# Mutations in an antibody Fv directed at a Sulfuricurvum endonuclease

The starting design was an antibody Fv modelled against an endonuclease from Sulfuricurvum, possibly one domain of the full protein. Its heavy chain lay mainly over the target's C-terminal helix and tail, and its light chain reached a neighbouring strand. All structures described here, and every gain, loss or tie, were computed rather than measured.

Target sequence: MKSSEKAYTLYILKCSDDTYYTGIAVDIEKRLNEHNTSEKGAKYTRSRRPVILMYSETCTDKSTALKRELAIKRMKRAQKEALWTCG

Starting design: VH: EVQLVQSGAEVKKPGASVKVSCKASGYTFTDHPMHWVRQAPGQGLEWIGGILPKYGIPYYRRKFQGRVTMTADTSTSTVYMELSSLRSEDTAVYYCARLRVIESRGSFFFDYWGQGTLVTVSS VL: DVQVTQSPSSLSASVGDRVTITCRSSQSLSSILARNYFSWYLHKPGKAPQLLIYDVSTRASGVPDRFSGSGSGTDFTLTISSLQPEDFATYYCLQRSVGQRTFGQGTKVEIK

Predicted complex (target, then binder):
Amino acid sequence: MKSSEKAYTLYILKCSDDTYYTGIAVDIEKRLNEHNTSEKGAKYTRSRRPVILMYSETCTDKSTALKRELAIKRMKRAQKEALWTCG
Amino acid sequence: EVQLVQSGAEVKKPGASVKVSCKASGYTFTDHPMHWVRQAPGQGLEWIGGILPKYGIPYYRRKFQGRVTMTADTSTSTVYMELSSLRSEDTAVYYCARLRVIESRGSFFFDYWGQGTLVTVSS
Amino acid sequence: DVQVTQSPSSLSASVGDRVTITCRSSQSLSSILARNYFSWYLHKPGKAPQLLIYDVSTRASGVPDRFSGSGSGTDFTLTISSLQPEDFATYYCLQRSVGQRTFGQGTKVEIK
């Protein structure tokens, strides 16, 4: 009867201008579609379509996902690219 | 055609270091990460880490942190893996493997492998 | 660390048999994450490992139709629909998670 706490996916997108966007979502498939096709997408990505999923990781709850998102946003470009190519 | 050619077999004593090379040809070296995987006798495959040659940034499995160093030399299209403080359980065949990245699909997999380098650690 | 348990550890089968190998992950994956992070490899003695399946179910170039992959969540399978003599080998799954790439312990397939 009680809902399970939802897991959040932290993700990194590559935008059409070769920049990266970091976000979190419960349903990454739906969110990716919103980024590419919907007015519900982020302002940043709406002007930089198409966007491609490069990296994702599962977080146990929203608080953990938000902390991770902030940490990734502070990374240099090379550090981000190493996340999906070397880790 | 893509080829990954590794250095020859090594015999080492405990406490020593070994440096294995992997020379790549047939593709743009900086476009693809290179990883290392080993297999000890009677054991399965074990991932060690990878390096992105474009930036020279390595990433190591935690078990090997502090004992492994990976470097890339873009002028010779060669990746090196050095393992220090060798123990008998480090006896294994060491493989380099290219990570293929298909950005349009978000796909990541090891498509080409080196022939393997046997490292034997014995007293 | 994510644990990946592969079963069985070994099997013997006859030419023409259907063979199924299973990997079970300690971490559940959505289908989009599994697509990015899950692959199967074949390894024969004295040779380098060889890619069979990537993105859970996509056959690599040159891999025969008798090999197929499937799965989601925690359970992933490799199926050989009609075993051939050249299919004796050890098979490994590979899964990625944060900071780790983890092989299953392997399944040795022997032909009777």

Binder residues carry the prefix H: or L: for the heavy or light chain, and target residues carry none. Numbering is sequential along each chain and follows no antibody scheme.

H:P33 and H:L99 rested against T85, while H:H35 hydrogen-bonded to its backbone and touched C86. In CDR-H2, H:L52, H:Y55 and H:I57 covered A78, E81 and A82, with a hydrogen bond from H:Y55 to E81, and H:Y59 lay against C86 and G87. In CDR-H3, H:F108 met W84 and H:E103 formed a salt bridge with K14. Along the strand, L:I32 touched L53, L:R96 touched Y55, L:L33 touched S56 and L:V98 touched E57. L:R96 also hydrogen-bonded to the backbone of L83 and, together with L:R101, to that of G87.

## 1. L:T58F

The predicted interaction of the L:T58F mutant kept the strength of the starting design. Neither threonine nor phenylalanine made lasting contact with the target from this CDR-L2 position, so the added ring apparently had nothing to bury itself against. The starting design remained the incumbent, the best design so far and the parent of the next mutant.

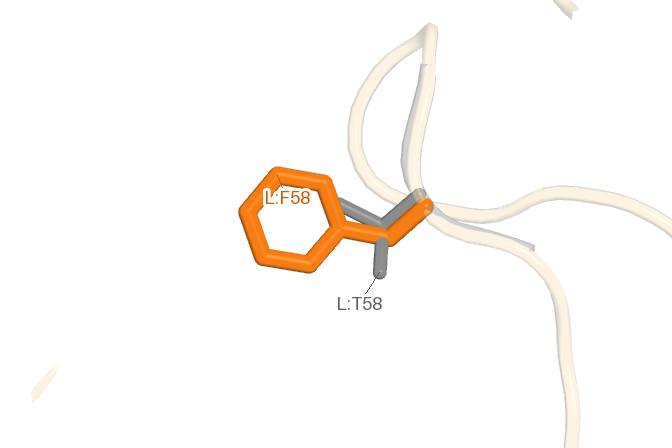
L:T58F is shown with the old binder laid onto the new pose, the old side chain gray and the new one orange; target residues, blue in close-ups, are too distant to appear. These views use one predicted model apiece and draw its polar contacts as dashes; the text counts only contacts that most of the models share.

## 2. L:L33I/L:V98P

With L:L33I/L:V98P in place, the binder was predicted to outperform the incumbent. In CDR-L1, L:L33 had rested on S56, whereas isoleucine only grazed L53 and S56. In CDR-L3, L:P98 retained the valine's contact with E57.

These contacts did not explain the gain. Proline restricts the backbone and may have steadied CDR-L3, but neither mutation could be credited separately. Both were carried forward.

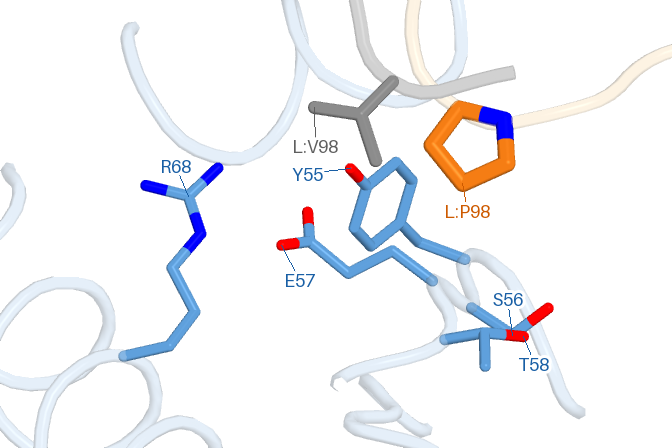
L:V98P is shown with target residues Y55, S56, E57, T58 and R68.

## 3. H:V101T

H:V101T gave a binder that was predicted to be on par with the incumbent. Threonine has nearly the shape of valine, with a hydroxyl replacing a methyl group, and neither residue engaged the target consistently from this CDR-H3 position. Elsewhere, L:I33 gained contact with I28, and L:Y37 lost a hydrogen bond to the M54 backbone. The mutation was not retained.

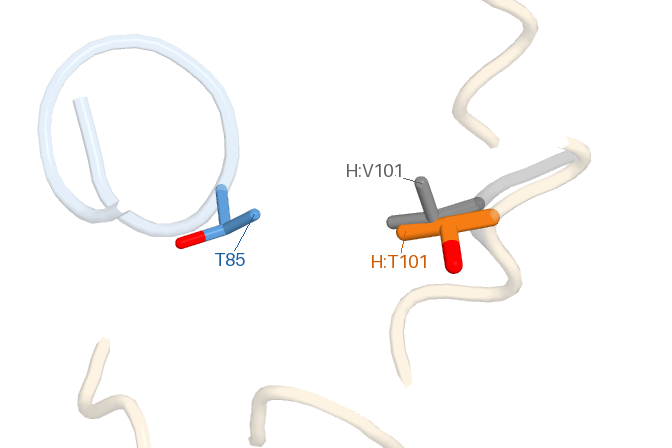
H:V101T is shown with target residue T85.

## 4. H:S104P

With H:S104P, the design ranked below the incumbent in predicted binding. Serine and proline alike only brushed I52, but in the light chain L:Y37 lost its bond to the M54 backbone and L:R96 no longer lay against Y55. Proline removes a backbone NH and limits local geometry, so it may have bent CDR-H3 in a way that disturbed the fit along the strand. Serine was kept.

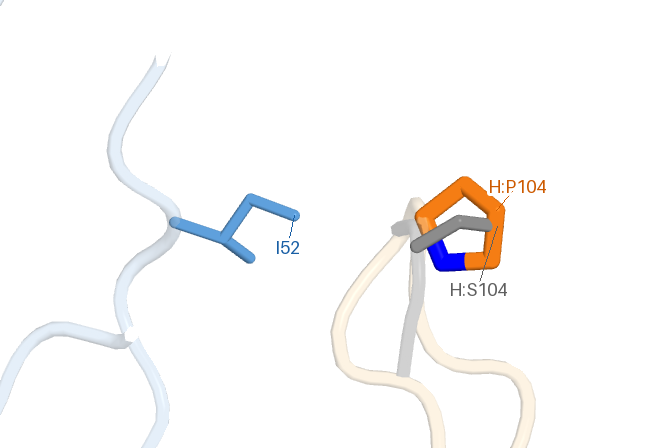
H:S104P is shown with target residue I52.

## 5. H:K54T

The modelled interaction of the H:K54T mutant was about as strong as the incumbent's. Neither side chain held a contact with the target, suggesting that this CDR-H2 charge mattered little.

Other contacts were exchanged. The bond from H:Y55 to E81 and the contact of H:I57 with A82 disappeared, while L:I33 met I28 and L:R96 met W84. L:Y37 switched its hydrogen bond from the M54 backbone to that of S56. These changes may have offset one another, and the incumbent stood.

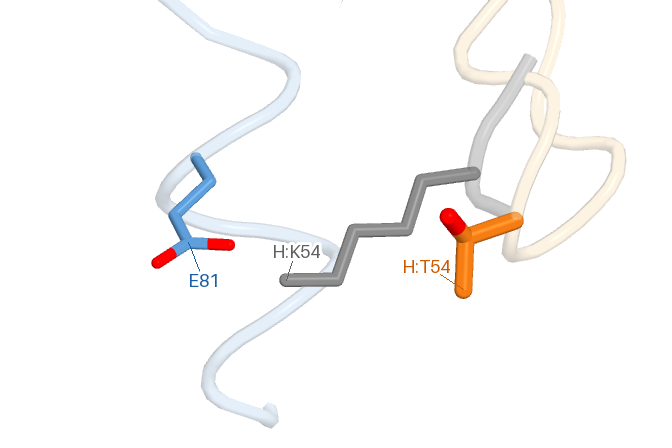
H:K54T is shown with target residue E81.

## 6. L:Y37R

With L:Y37R in place, the binder outperformed the incumbent in the predictions. The CDR-L1 tyrosine had hydrogen-bonded to the M54 backbone, whereas arginine bonded to both the backbone and the side chain of S56. Its long, flexible chain ends in a group rich in hydrogen-bond donors, which plausibly suited the oxygen atoms exposed along this strand.

New contacts also joined L:I33 to I28, L:N36 to L53 and H:E103 more closely to K14. In exchange, L:S31 lost a bond to E29, and L:R96 let go of Y55 and the L83 backbone. L:Y37R was carried forward with L:L33I/L:V98P.

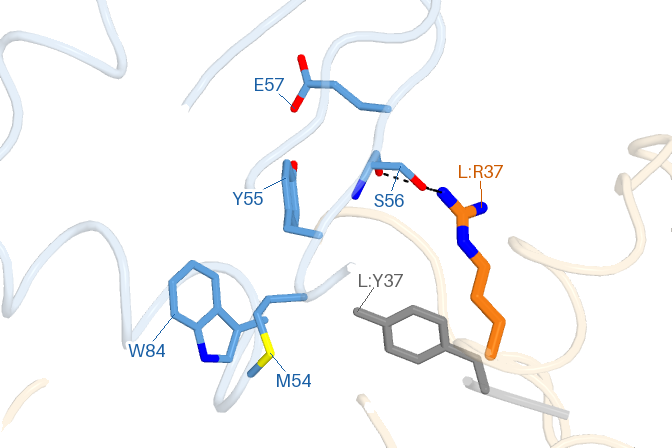
L:Y37R is shown with target residues M54, Y55, S56, E57 and W84.

## 7. L:R96P

L:R96P gave a binder that was expected to be far looser than the incumbent. The CDR-L3 arginine had bridged the strand and the terminal helix through hydrogen bonds to the backbones of M54 and W84. Proline cannot donate such bonds and made no lasting contact.

L:I32 and L:I33 also moved from L32 and I28 onto L53, and L:N36 lost its bond to the L53 backbone. A new contact between H:W47 and G87 did not compensate. Loss of the bridge probably contributed, although proline may also have distorted the loop. The mutation was discarded.

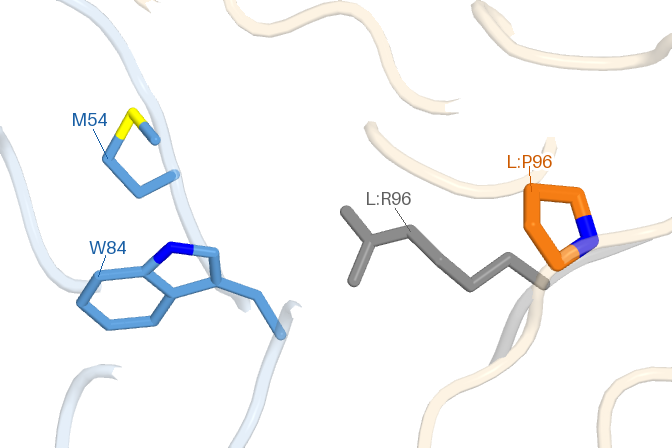
L:R96P is shown with target residues M54 and W84.

## 8. H:F108Y

With H:F108Y, the design ranked alongside the incumbent in computed binding. Phenylalanine had lain against M54 and W84. Tyrosine preserved the W84 contact but exchanged the packing against M54 for a hydrogen bond to its backbone. Meanwhile, H:L52 parted from E81, H:I57 from A82 and L:N36 from the L53 backbone. The new bond appeared to bring no net benefit, and phenylalanine stayed.

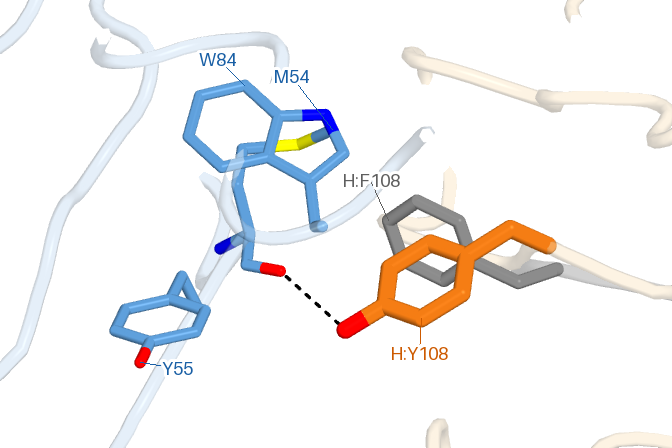
H:F108Y is shown with target residues M54, Y55 and W84.

## 9. L:R37L/L:P98V

The computed interaction of the L:R37L/L:P98V mutant lost strength against the incumbent. Leucine, with no side-chain donor, gave up the arginine's bonds to S56 and found no replacement. Restoring valine in CDR-L3 preserved contact with E57 but lost the contact that proline had by then made with Y55.

H:I57 also withdrew from A82, L:N36 from L53 and L:R96 from the M54 backbone. Both mutations reduced contact with the same strand, so this mutant could not apportion the loss. Neither was kept.

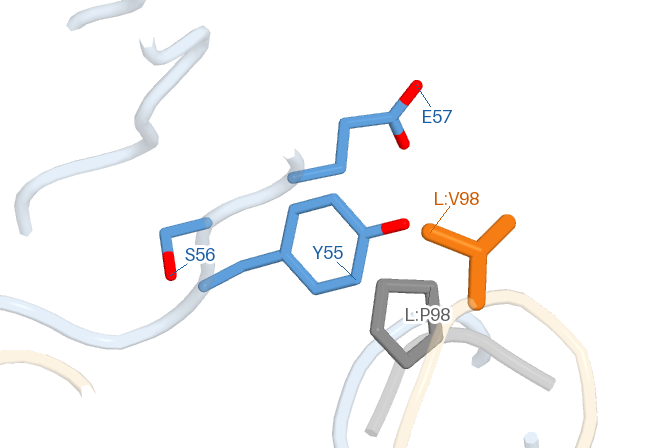
L:P98V is shown with target residues Y55, S56 and E57.

## 10. H:G50W

With H:G50W in place, the binder was predicted to underperform the incumbent by a wide margin. The CDR-H2 glycine had sat just within reach of C86. Tryptophan pressed against L83 and G87, but the binding pose shifted: H:H35 lost both its bond to the T85 backbone and its contact with C86, and H:L52 left E81.

Glycine probably left room for the target's tail, and filling that space with an indole ring seemed to cost more than the new contacts returned. Glycine was retained.

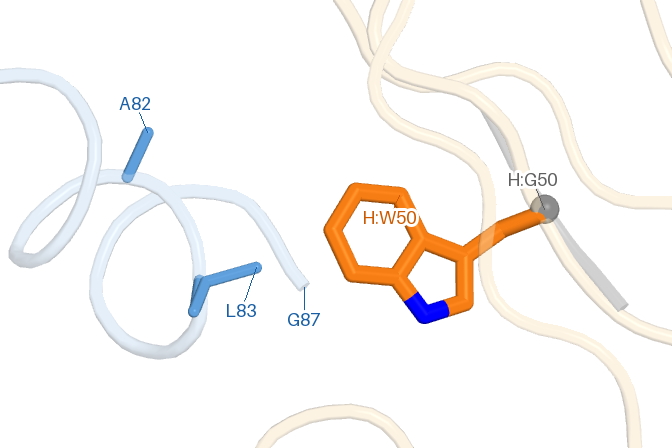
H:G50W is shown with target residues A82, L83 and G87, with the old binder laid onto the new pose.

## 11. H:I51V/H:K54A

The H:I51V/H:K54A mutant was predicted to bind more loosely than the incumbent. H:V51 skimmed C86 much as isoleucine had, while H:A54 lost the lysine's marginal contact with E81. Their neighbours changed more: H:L52 and H:Y55 lost their respective contact and hydrogen bond with E81, and H:I57 left A82, although H:W47 reached G87.

Shortening both side chains may have weakened the support for CDR-H2. The earlier tolerance of H:K54T argued against lost charge as the sole cause, but neither mutation was isolated. The pair was dropped.

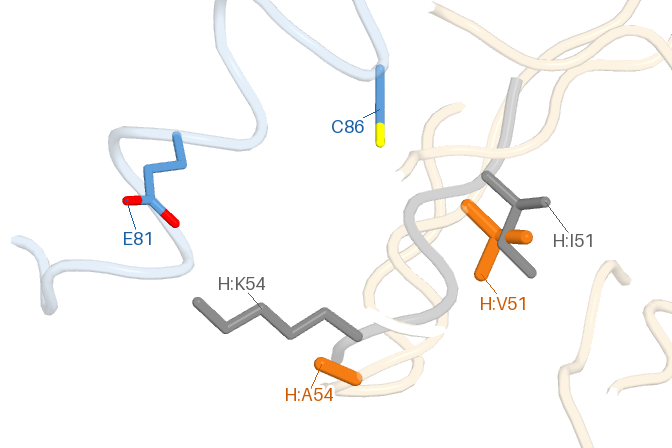
H:I51V/H:K54A is shown with target residues E81 and C86.

## 12. H:G106P

With H:G106P, the design ranked above the incumbent in predicted binding. Glycine had made only glancing contact with I52, L53 and M54, whereas the proline ring settled against M54. L:R101 gained a hydrogen bond to the T85 backbone. H:E103 lost its close packing with K14 but also moved away from the like-charged D18, and H:F108 gave up M54.

Proline plausibly supplied a nonpolar surface for the methionine while holding CDR-H3 in a suitable shape. The contrast with H:S104P suggested that the effect of such stiffening depended on position. H:G106P joined the incumbent.

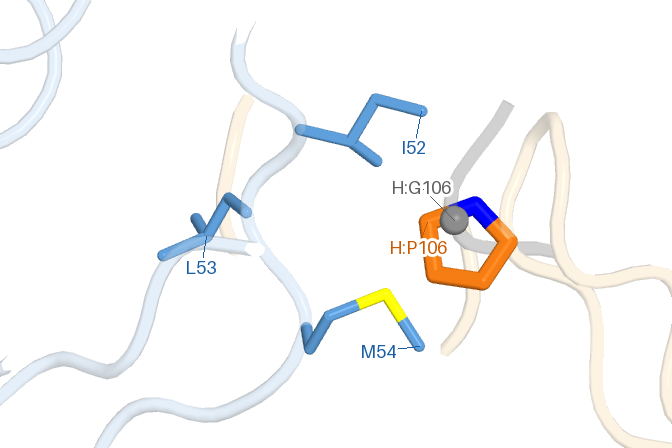
H:G106P is shown with target residues I52, L53 and M54.

## 13. L:R37L

The predicted interaction of the L:R37L mutant was weaker than the incumbent's. Leucine again lost the bonds to the S56 backbone and side chain and made no stable contact of its own. H:L52 left E81 and L:R101 lost its bond to T85, while H:W47 gained contact with G87.

Because L:P98 was unchanged this time, replacing the arginine was enough to cause a loss, consistent with a preference for a hydrogen-bonding side chain here. Arginine was kept.

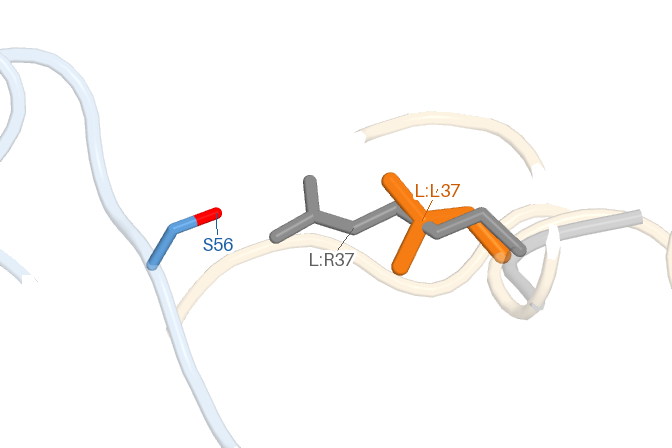
L:R37L is shown with target residue S56.

## 14. H:I57V

With H:I57V in place, the binder was expected to match the incumbent. Isoleucine had fitted against A78 and A82, while the shorter valine only grazed those residues and C86. H:W47 gained contact with G87, and L:R101 lost its bond to the T85 backbone. A snug fit at this position thus appeared dispensable, but valine offered no advantage and was not adopted.

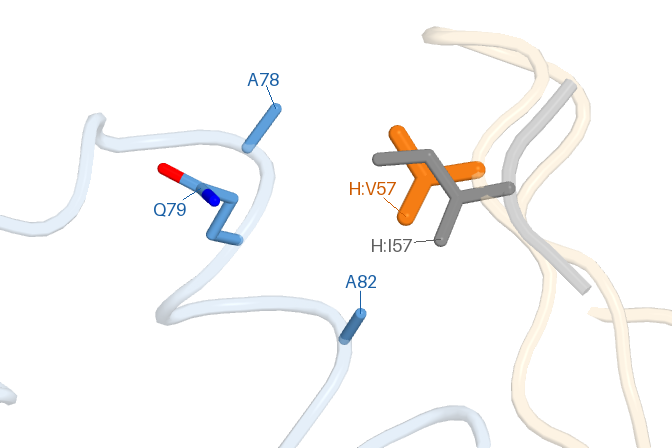
H:I57V is shown with target residues A78, Q79 and A82.

## 15. H:F108Y

H:F108Y, now made alongside H:P106, gave a binder that was predicted to be looser than the incumbent. Both rings lay against W84, but this time tyrosine formed no bond to the M54 backbone. With proline occupying the space beside M54, the hydroxyl may have been partly buried without a partner.

L:R101 also lost its T85 bond as H:W47 met G87, but the same exchange had accompanied the neutral H:I57V and was unlikely to explain the decline alone. Phenylalanine was retained.

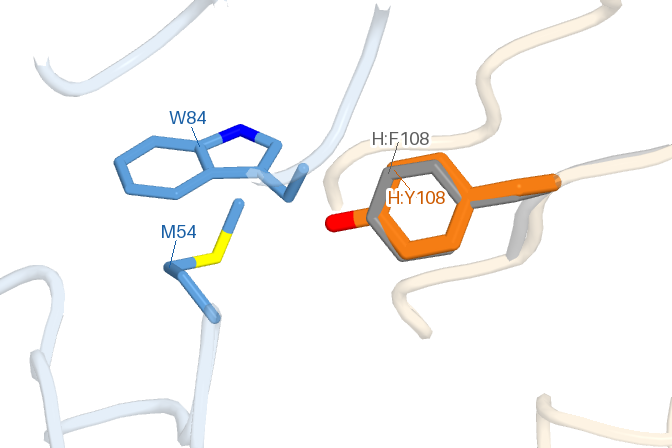
H:F108Y is shown with target residues M54 and W84.

## The best design and the target's preferences

The best design was mutant 12, which combined H:G106P with L:L33I/L:Y37R/L:V98P. It was predicted to bind far better than the starting design, and its interface was modelled with confidence.

Final design: VH: EVQLVQSGAEVKKPGASVKVSCKASGYTFTDHPMHWVRQAPGQGLEWIGGILPKYGIPYYRRKFQGRVTMTADTSTSTVYMELSSLRSEDTAVYYCARLRVIESRPSFFFDYWGQGTLVTVSS VL: DVQVTQSPSSLSASVGDRVTITCRSSQSLSSIIARNRFSWYLHKPGKAPQLLIYDVSTRASGVPDRFSGSGSGTDFTLTISSLQPEDFATYYCLQRSPGQRTFGQGTKVEIK

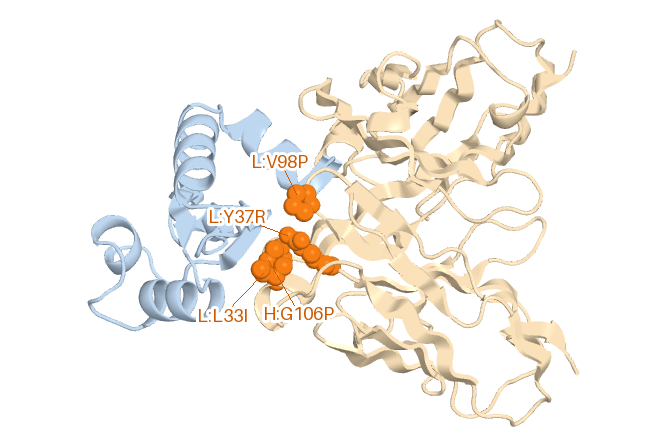
The whole final complex is shown with the target pale blue, the binder pale orange and the side chains that differ from the start as orange spheres.

At the target's terminal helix and tail, the predictions favored nonpolar cover combined with backbone hydrogen bonds. H:P33 and H:L99 flanked T85, H:H35 and L:R101 bonded to its backbone, and L:R101 also reached G87. H:L52, H:Y55, H:I57 and H:Y59 lined the surface from A78 to G87, with valine tolerated in place of H:I57. Against W84, phenylalanine at H:F108 was preferred to tyrosine once H:P106 was present.

Along the strand, the predictions favored a long hydrogen-bond donor, L:R37, facing S56 and a compact nonpolar ring, H:P106, against M54, with the acidic H:E103 paired to K14 nearby. L:I33 against I28 and L:P98 against Y55 and E57 were supported only as a pair. Arginine was strongly preferred to proline at L:R96, although it was not among the final model's principal contacts.

The predictions disfavored bulk at H:G50, proline at L:R96 or H:S104, leucine at L:R37, and trimming H:I51 and H:K54 together. The single mutations at L:T58, H:V101 and H:K54, which made no lasting target contact, left predicted binding about the same.